# Side-chain recognition at the surface of a PilZ domain-containing protein

The target was a PilZ domain-containing protein from Alphaproteobacteria.

Target sequence: MTTSSVKKGAEKIQSIREGLSYMRAHKRRTVVWPATFYVANFEFSSTLYDISLSGIRIKLPLPLANGTEASVKIRNKVQLKARVVWHAGEFLGLQFIDDADEVRDALGDMATGLY

Starting minibinder sequence: SKALSEALTALFIVEYLIQQSGNLDKVKAYIKSEKRKNITRKALSKFSSEEQLDQFFDSLDKAYEKAKKANSLSLFVSDAAKIIAKQREIVESQ

Co-folded model of the target and the binder:
């Protein structure tokens, strides 16, 4: 087993586990915050109900395809890029495009208690 | 491409909002909104000429007047779906 071969295998496994751990490791906090959702130059008022460093759930009955790129302005304070990862009923699930550290920095005080 | 995805998403949003309007008064407010027309025009501008976009909005206006005269929301929803499908074909052909 060569050092290069082991390193490539370990890096792939680590990348998959990091992606899965990234989604599971971030605490979600229930809130009721105004949010503005921007997609394809359209603007929608909505309400944010769950937030983590990896994503949000907003109340917006707009059944967009997964992977749709958008952005969200949270509490009229910070705007973050996101992608649609699911929709169900009246809700959209959005994953932030920026990593957790960038999201924490952008959210400032709103990230209190998120880890 | 990202621009193509945005154009197709914009057409989806227009059709979905029409389908969810619930009555002709809400449809009128939506399709007559110059703000929403400008938003849609911006999203479609890379894939459609100004003339094609003028024709698209004019067709929606005419379909609304026809549906209003018939007092039929379902007639507008059906006609709008056809108009939007033609516009989608234009976007996808580019």
């Amino acid at each position: 087993m060569t050092t290069s071969s082991v390193k490539k295998g370990a890096e792939k496994i680590q990348s998959i586990r990091e992606g899965l751990s990234y989604m599971r490791a971030h605490k979600r906090r229930t809130v009721v915050w105004p949010a503005t959702f921007y997609v394809a130059n359209f603007e929608f008022s909505s309400t944010l109900y769950d937030i983590s460093l990896s994503g949000i759930r907003i109340k917006l009955p707009l059944p967009l395809a997964n992977g749709t790129e958008a952005s969200v302005k949270i509490r009229n304070k910070v705007q973050l890029k996101a992608r649609v990862v699911w929709h169900a009923g009246e809700f959209l699930g959005l994953q932030f495009i920026d990593d957790a550290d960038e999201v924490r920095d952008a959210l400032g005080d709103m990230a209190t208690g998120l880890y | 491409s990202k621009a193509l995805s945005e154009a197709l998403t914009a057409l989806f949003i227009v059709e979905y909002l029409i389908q969810q309007s619930g009555n002709l008064d809400k449809v009128k407010a939506y399709i007559k909104s110059e703000k929403r027309k400008n938003i849609t025009r911006k999203a479609l501008s890379k894939f459609s000429s100004e003339e094609q976009l003028d024709q698209f909005f004019d067709s929606l206006d005419k379909a609304y007047e026809k549906a209003k005269k018939a007092n039929s929301l379902s007639l507008f929803v059906s006609d709008a779906a056809k108009i939007i499908a033609k516009q989608r074909e234009i976007v996808e052909s580019q």

All structures and changes in binding described here were predicted by a computational model, and none was measured.

## Y16->E

In silico, the affinity of the Y16->E candidate fell far below that of the starting design. Y16, on the binder's first helix, had rested against target L62 and P63 and hydrogen-bonded to the backbone of P61. The variant could not be placed reliably on the target. Glutamate probably suited this nonpolar loop poorly, since it brought a charge and no ring.

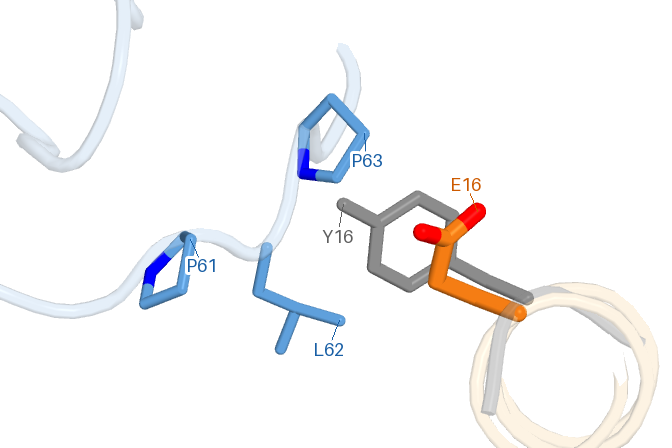
Y16->E is laid onto the earlier design's pose near target P61, L62 and P63, with the old side chain gray, the new one orange and target residues blue. Throughout, dashed lines are the polar contacts of just the one model drawn; a bond that most other predictions lack is treated as absent in the text.

## K42->R/A43->L

The predicted affinity of K42->R/A43->L was severely compromised relative to the starting design. On the binder's third helix, K42 had lain against target N41, while A43 only grazed A40 and N41. No dependable binding arrangement emerged. The larger side chains may have crowded this target loop, but their effects could not be separated.

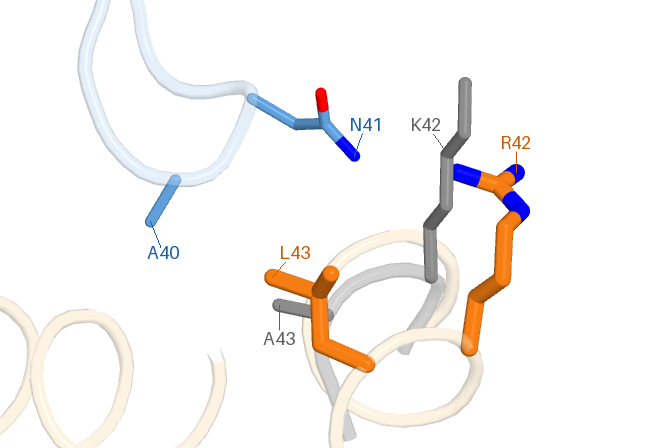
K42->R and A43->L are shown with target A40 and N41.

## A10->I/F12->A

For A10->I/F12->A, both on the first helix, the computed verdict was far worse than for the starting design. I10 reached target F42, which alanine had scarcely met, but A12 gave up the phenylalanine's packing against target P63 and L64. Binder I13, Y16 and L17 gained nonpolar contacts, while T9 left target A40, I13 left L64 and Y16 lost its hydrogen bond. Removing the ring was a plausible cause, though it was not tested alone.

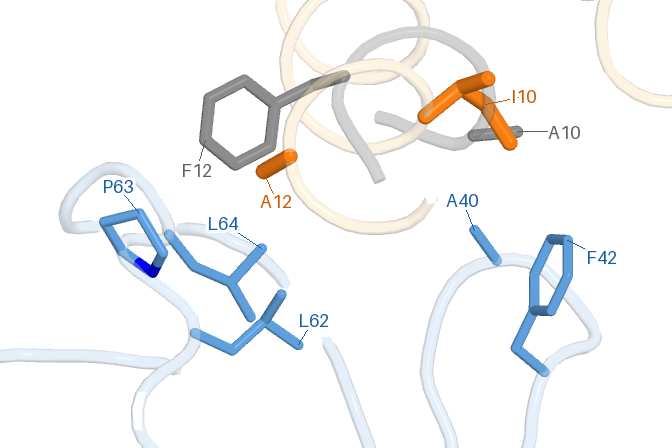
A10->I and F12->A appear with target A40, F42, L62, P63 and L64.

## Y30->L

According to the model, Y30->L probably raised affinity, and this candidate became the best design so far. Y30, on the binder's second helix, had only brushed target F42, and leucine made no lasting contact at all. Elsewhere, binder E6 gained a hydrogen bond to target N41. The benefit seemed indirect, perhaps arising from how the helices settled together.

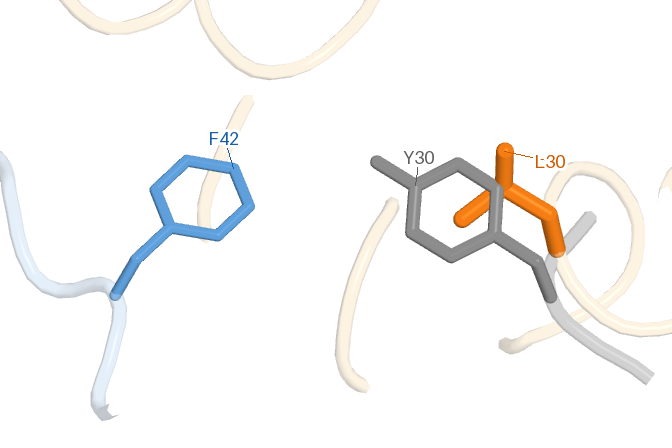
Y30->L is shown beside target F42.

## A10->S

Next to the best design so far, the A10->S candidate was predicted to bind far worse. Serine, like alanine, lay at the fringe of target A40 and F42, so the contacts did not explain the loss. A hydroxyl may have been costly beside these nonpolar groups, and serine also favors helices less than alanine does.

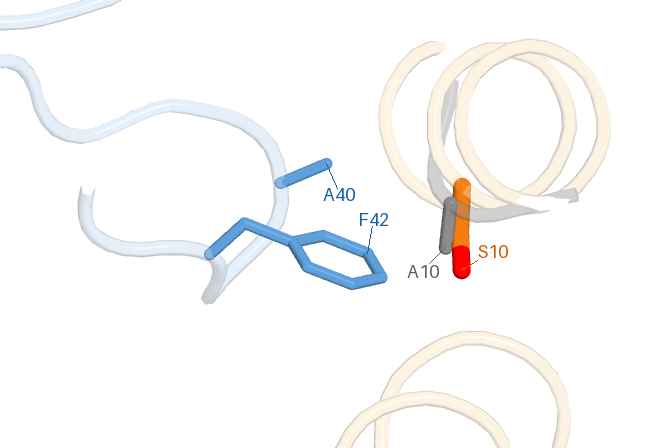
A10->S is shown with target A40 and F42.

## T40->W

Following T40->W, the binder was expected to hold the target more weakly. Tryptophan on the third helix packed against target F42, which threonine had hardly reached, while binder E6 lost its contact with A40 and its hydrogen bond to N41. The bulky ring may have shifted the binder's seating, so that an added contact brought no net benefit.

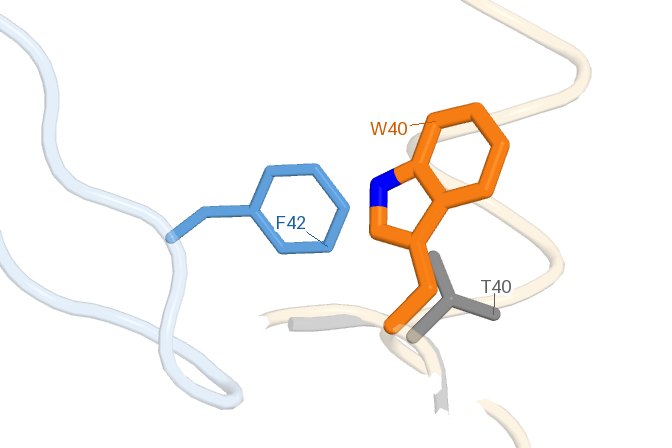
T40->W appears next to target F42.

## Y16->F/I39->W

In silico, the affinity of Y16->F/I39->W declined sharply relative to the best design so far, and its position on the target was uncertain. Phenylalanine lacked the hydroxyl with which binder Y16 could bond to the target's P61 backbone. Tryptophan added bulk on the third helix, where I39 had fitted against target N41 and F42. Either substitution could have been responsible.

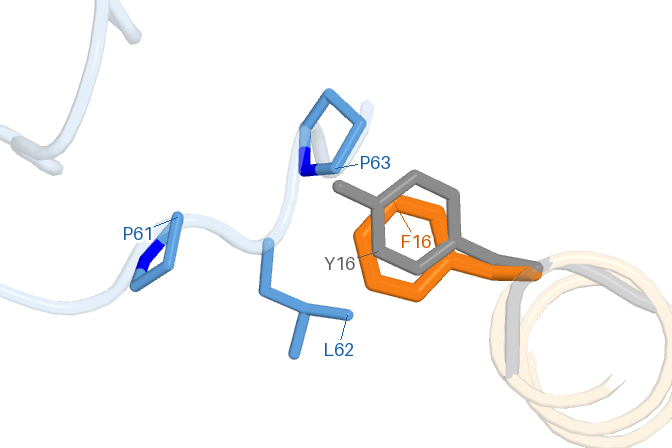
Y16->F is laid onto the earlier design's pose beside target P61, L62 and P63.

## Y16->W

With Y16->W, predicted affinity improved, and the substitution was carried forward alongside L30. Tryptophan kept the hydrogen bond to the target's P61 backbone and the contact with L62, and it exchanged packing on P63 for packing on F44 and P61. Binder F12 and I13 also gained contact with target L62, and L17 with F42. The indole probably suited this site because it combined a broad nonpolar face with a hydrogen-bond donor.

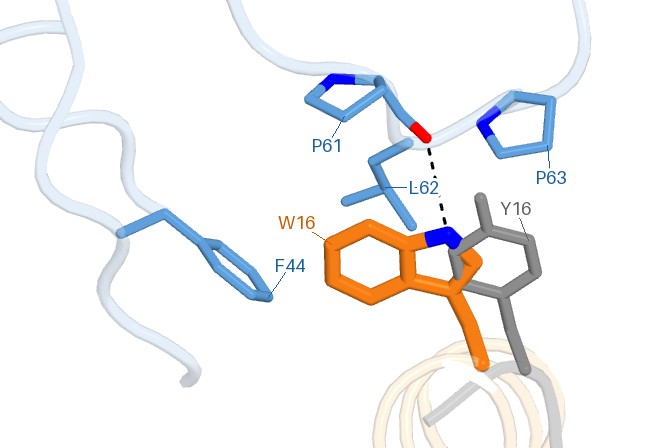
Y16->W is shown among target F44, P61, L62 and P63.

## A10->L/K42->M

For A10->L/K42->M, the model found little difference from the best design so far, and the pair was not kept. Binder L10 packed against target F42, while M42 lost the lysine's marginal contact with N41. Binder I13 reached target L64, and R36 met F42 and hydrogen-bonded to the N41 backbone, but I39 left F42. These gains and losses may have canceled.

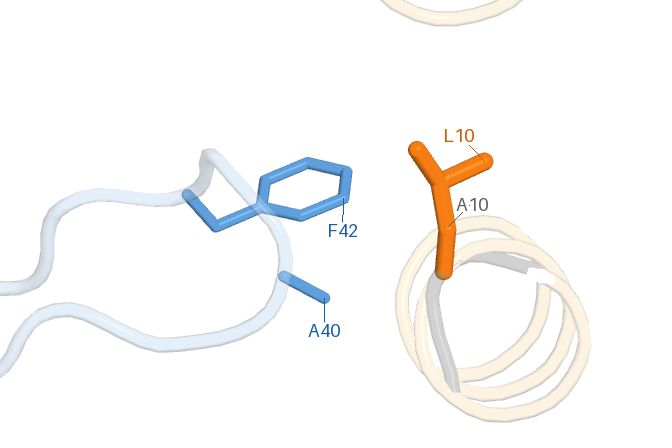
A10->L is shown with target A40 and F42.

## E92->L

According to the model, E92->L probably left affinity about unchanged, and it was not adopted. Neither side chain at this position on the binder's fifth helix maintained contact with the target, which was consistent with the lack of effect.

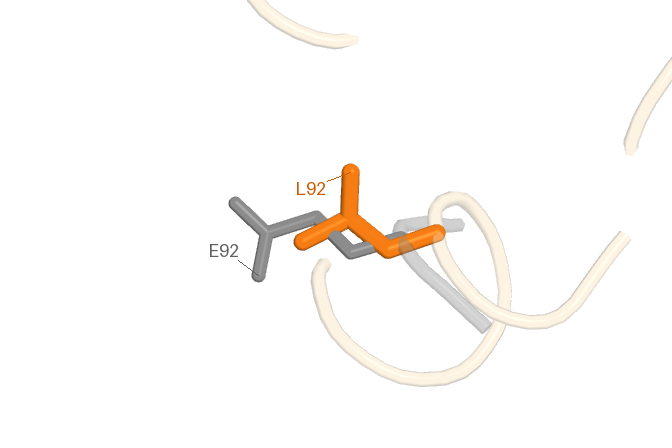
E92->L is shown with no target residue near enough to be drawn.

## K42->Q

Next to the best design so far, the K42->Q candidate was predicted to bind about equally well and was set aside. Glutamine settled against target N41, which lysine now only skimmed, while binder E6 lost its contacts with A40 and N41. The positive charge at binder position 42 appeared dispensable.

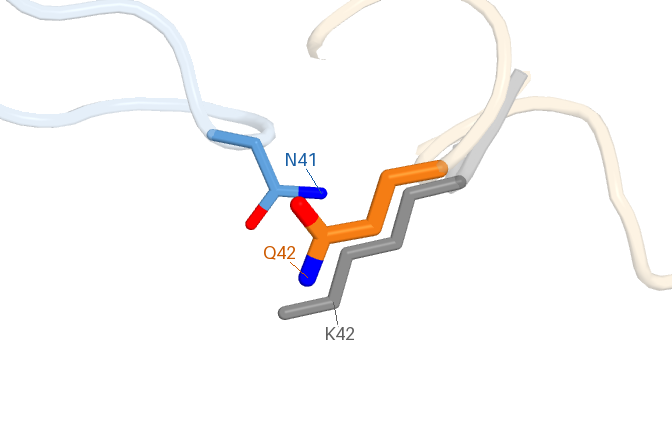
K42->Q appears beside target N41.

## I13->V

Following I13->V, the binder was expected to hold the target about as strongly as before, and isoleucine was retained. From the first helix, I13 had touched target V39, F42, F44 and L62. The shorter valine kept only the two phenylalanines, suggesting that these were the contacts that mattered most.

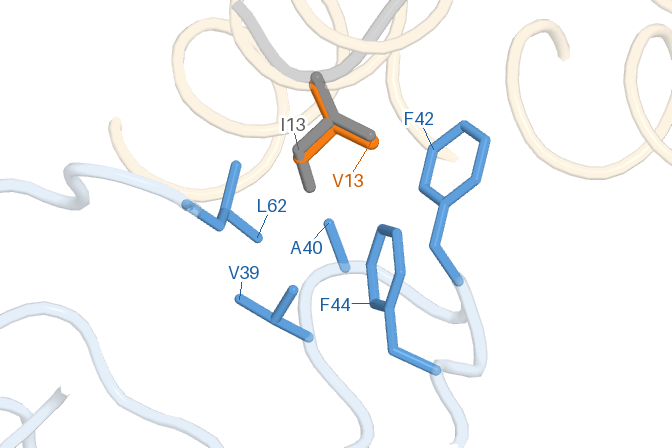
I13->V is shown with target V39, A40, F42, F44 and L62.

## A10->V/I31->L

In silico, the affinity of A10->V/I31->L surpassed that of the best design so far, and both substitutions were carried forward. Binder V10 packed against target F42, which alanine had only approached, and R36 joined it there. Position 31, on the second helix, had no persistent target contact before or after. The gain came although binder E6 lost its contacts with target A40 and N41, and I13 left L62. Fuller coverage of F42 was a reasonable explanation, but an internal effect of L31 could not be excluded.

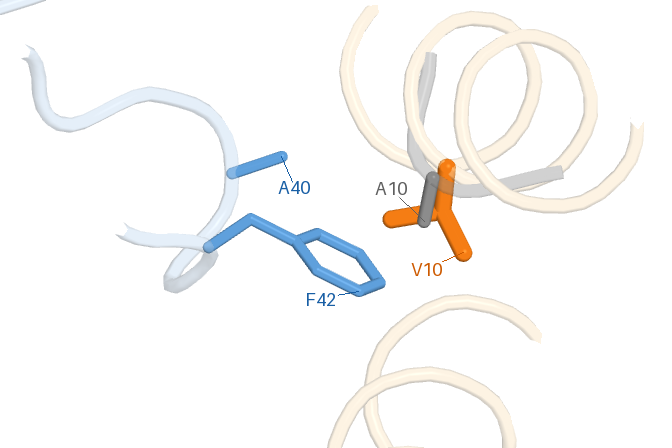
A10->V is shown next to target A40 and F42.

## F12->Y

The predicted affinity of F12->Y was compromised. Binder F12 had spread across target L62, P63 and L64. Tyrosine formed a hydrogen bond to the P63 backbone and still packed on that proline, but it lost both leucines. The new polar bond evidently did not repay the lost nonpolar contact.

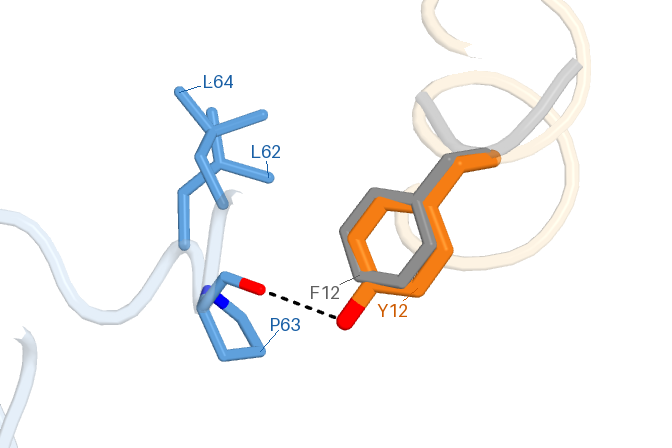
F12->Y is shown against target L62, P63 and L64.

## I13->T

For I13->T, the computed verdict was far worse, and the model found no convincing placement for the binder. I13 had nestled against target V39, F42 and F44. Threonine is close in shape to the tolerated valine but has a hydroxyl in place of one methyl group. Polarity, more than size, was therefore the likely problem in this hydrophobic patch.

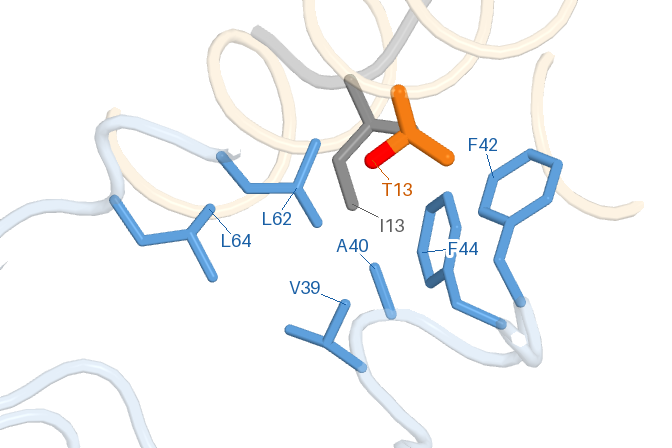
I13->T appears among target V39, A40, F42, F44, L62 and L64.

## V10->L/T40->E

According to the model, V10->L/T40->E probably lowered affinity greatly, leaving no trustworthy bound structure. Binder V10 had packed on target F42, with T40 at the ring's margin. Leucine at position 10 had been tolerated in an earlier pair, so suspicion fell on the glutamate's charge near the aromatic ring. The backgrounds differed, however, and neither substitution was isolated.

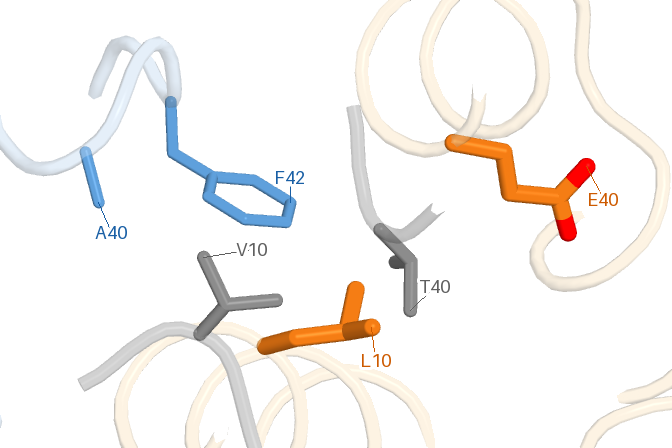
V10->L and T40->E are laid onto the earlier design's pose near target A40 and F42.

## T9->L/V10->W

Next to the best design so far, the T9->L/V10->W candidate was predicted to bind far worse. On the first helix, L9 packed against target A40 and T68, which threonine had only grazed. W10 kept valine's contact with target F42, but binder I39 lost its own. The large indole may have displaced that neighbor, although the leucine could also have contributed.

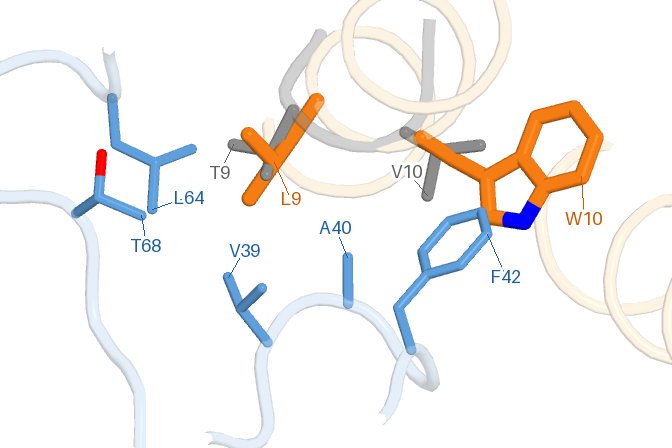
T9->L and V10->W are shown with target V39, A40, F42, L64 and T68.

## The final design

The best design overall carried A10->V/Y16->W/Y30->L/I31->L. It was predicted to bind far better than the starting design, with a confidently modelled interface.

Final sequence: SKALSEALTVLFIVEWLIQQSGNLDKVKALLKSEKRKNITRKALSKFSSEEQLDQFFDSLDKAYEKAKKANSLSLFVSDAAKIIAKQREIVESQ

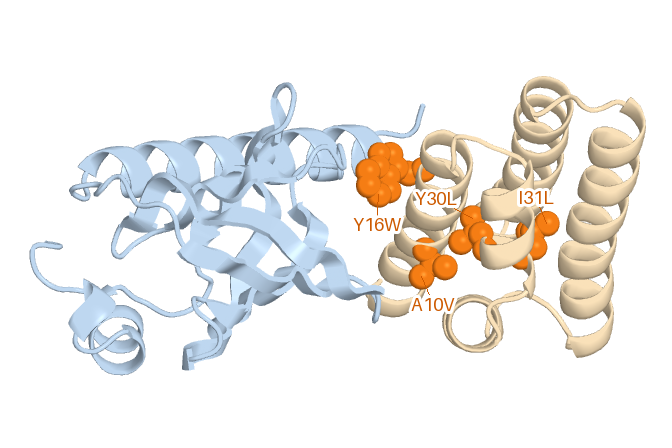
The whole final complex is shown with the target pale blue, the binder pale orange and the side chains that differ from the start as orange spheres.

## What the target favored

The predictions favored a largely nonpolar binder face covering two neighboring target features, the strand residues V39, F42 and F44 and the loop from P61 to L64. The first helix carried most of this interface. Position 16 did best with tryptophan, which bridged both features and hydrogen-bonded to the P61 backbone. Position 12 favored phenylalanine along the loop, and position 13 needed a branched nonpolar side chain, isoleucine or valine, against the two target phenylalanines.

Target F42 was further enclosed by binder V10, L17, R36 and I39. A modest nonpolar residue appeared to suit position 10, although valine succeeded only in company with L31. Leucine was favored at binder position 30 without lasting target contact.

The predictions argued against hydroxyl groups at binder positions 10, 12 and 13, glutamate at 16 and tryptophan at 40. Less certainly, because they came in pairs, they disfavored alanine at 12, glutamate at 40, tryptophan at 10 or 39, leucine at 9 and added bulk at 42 and 43. Extra contacts alone did not ensure better predicted binding, and the favored designs kept the nonpolar core of the interface closely fitted.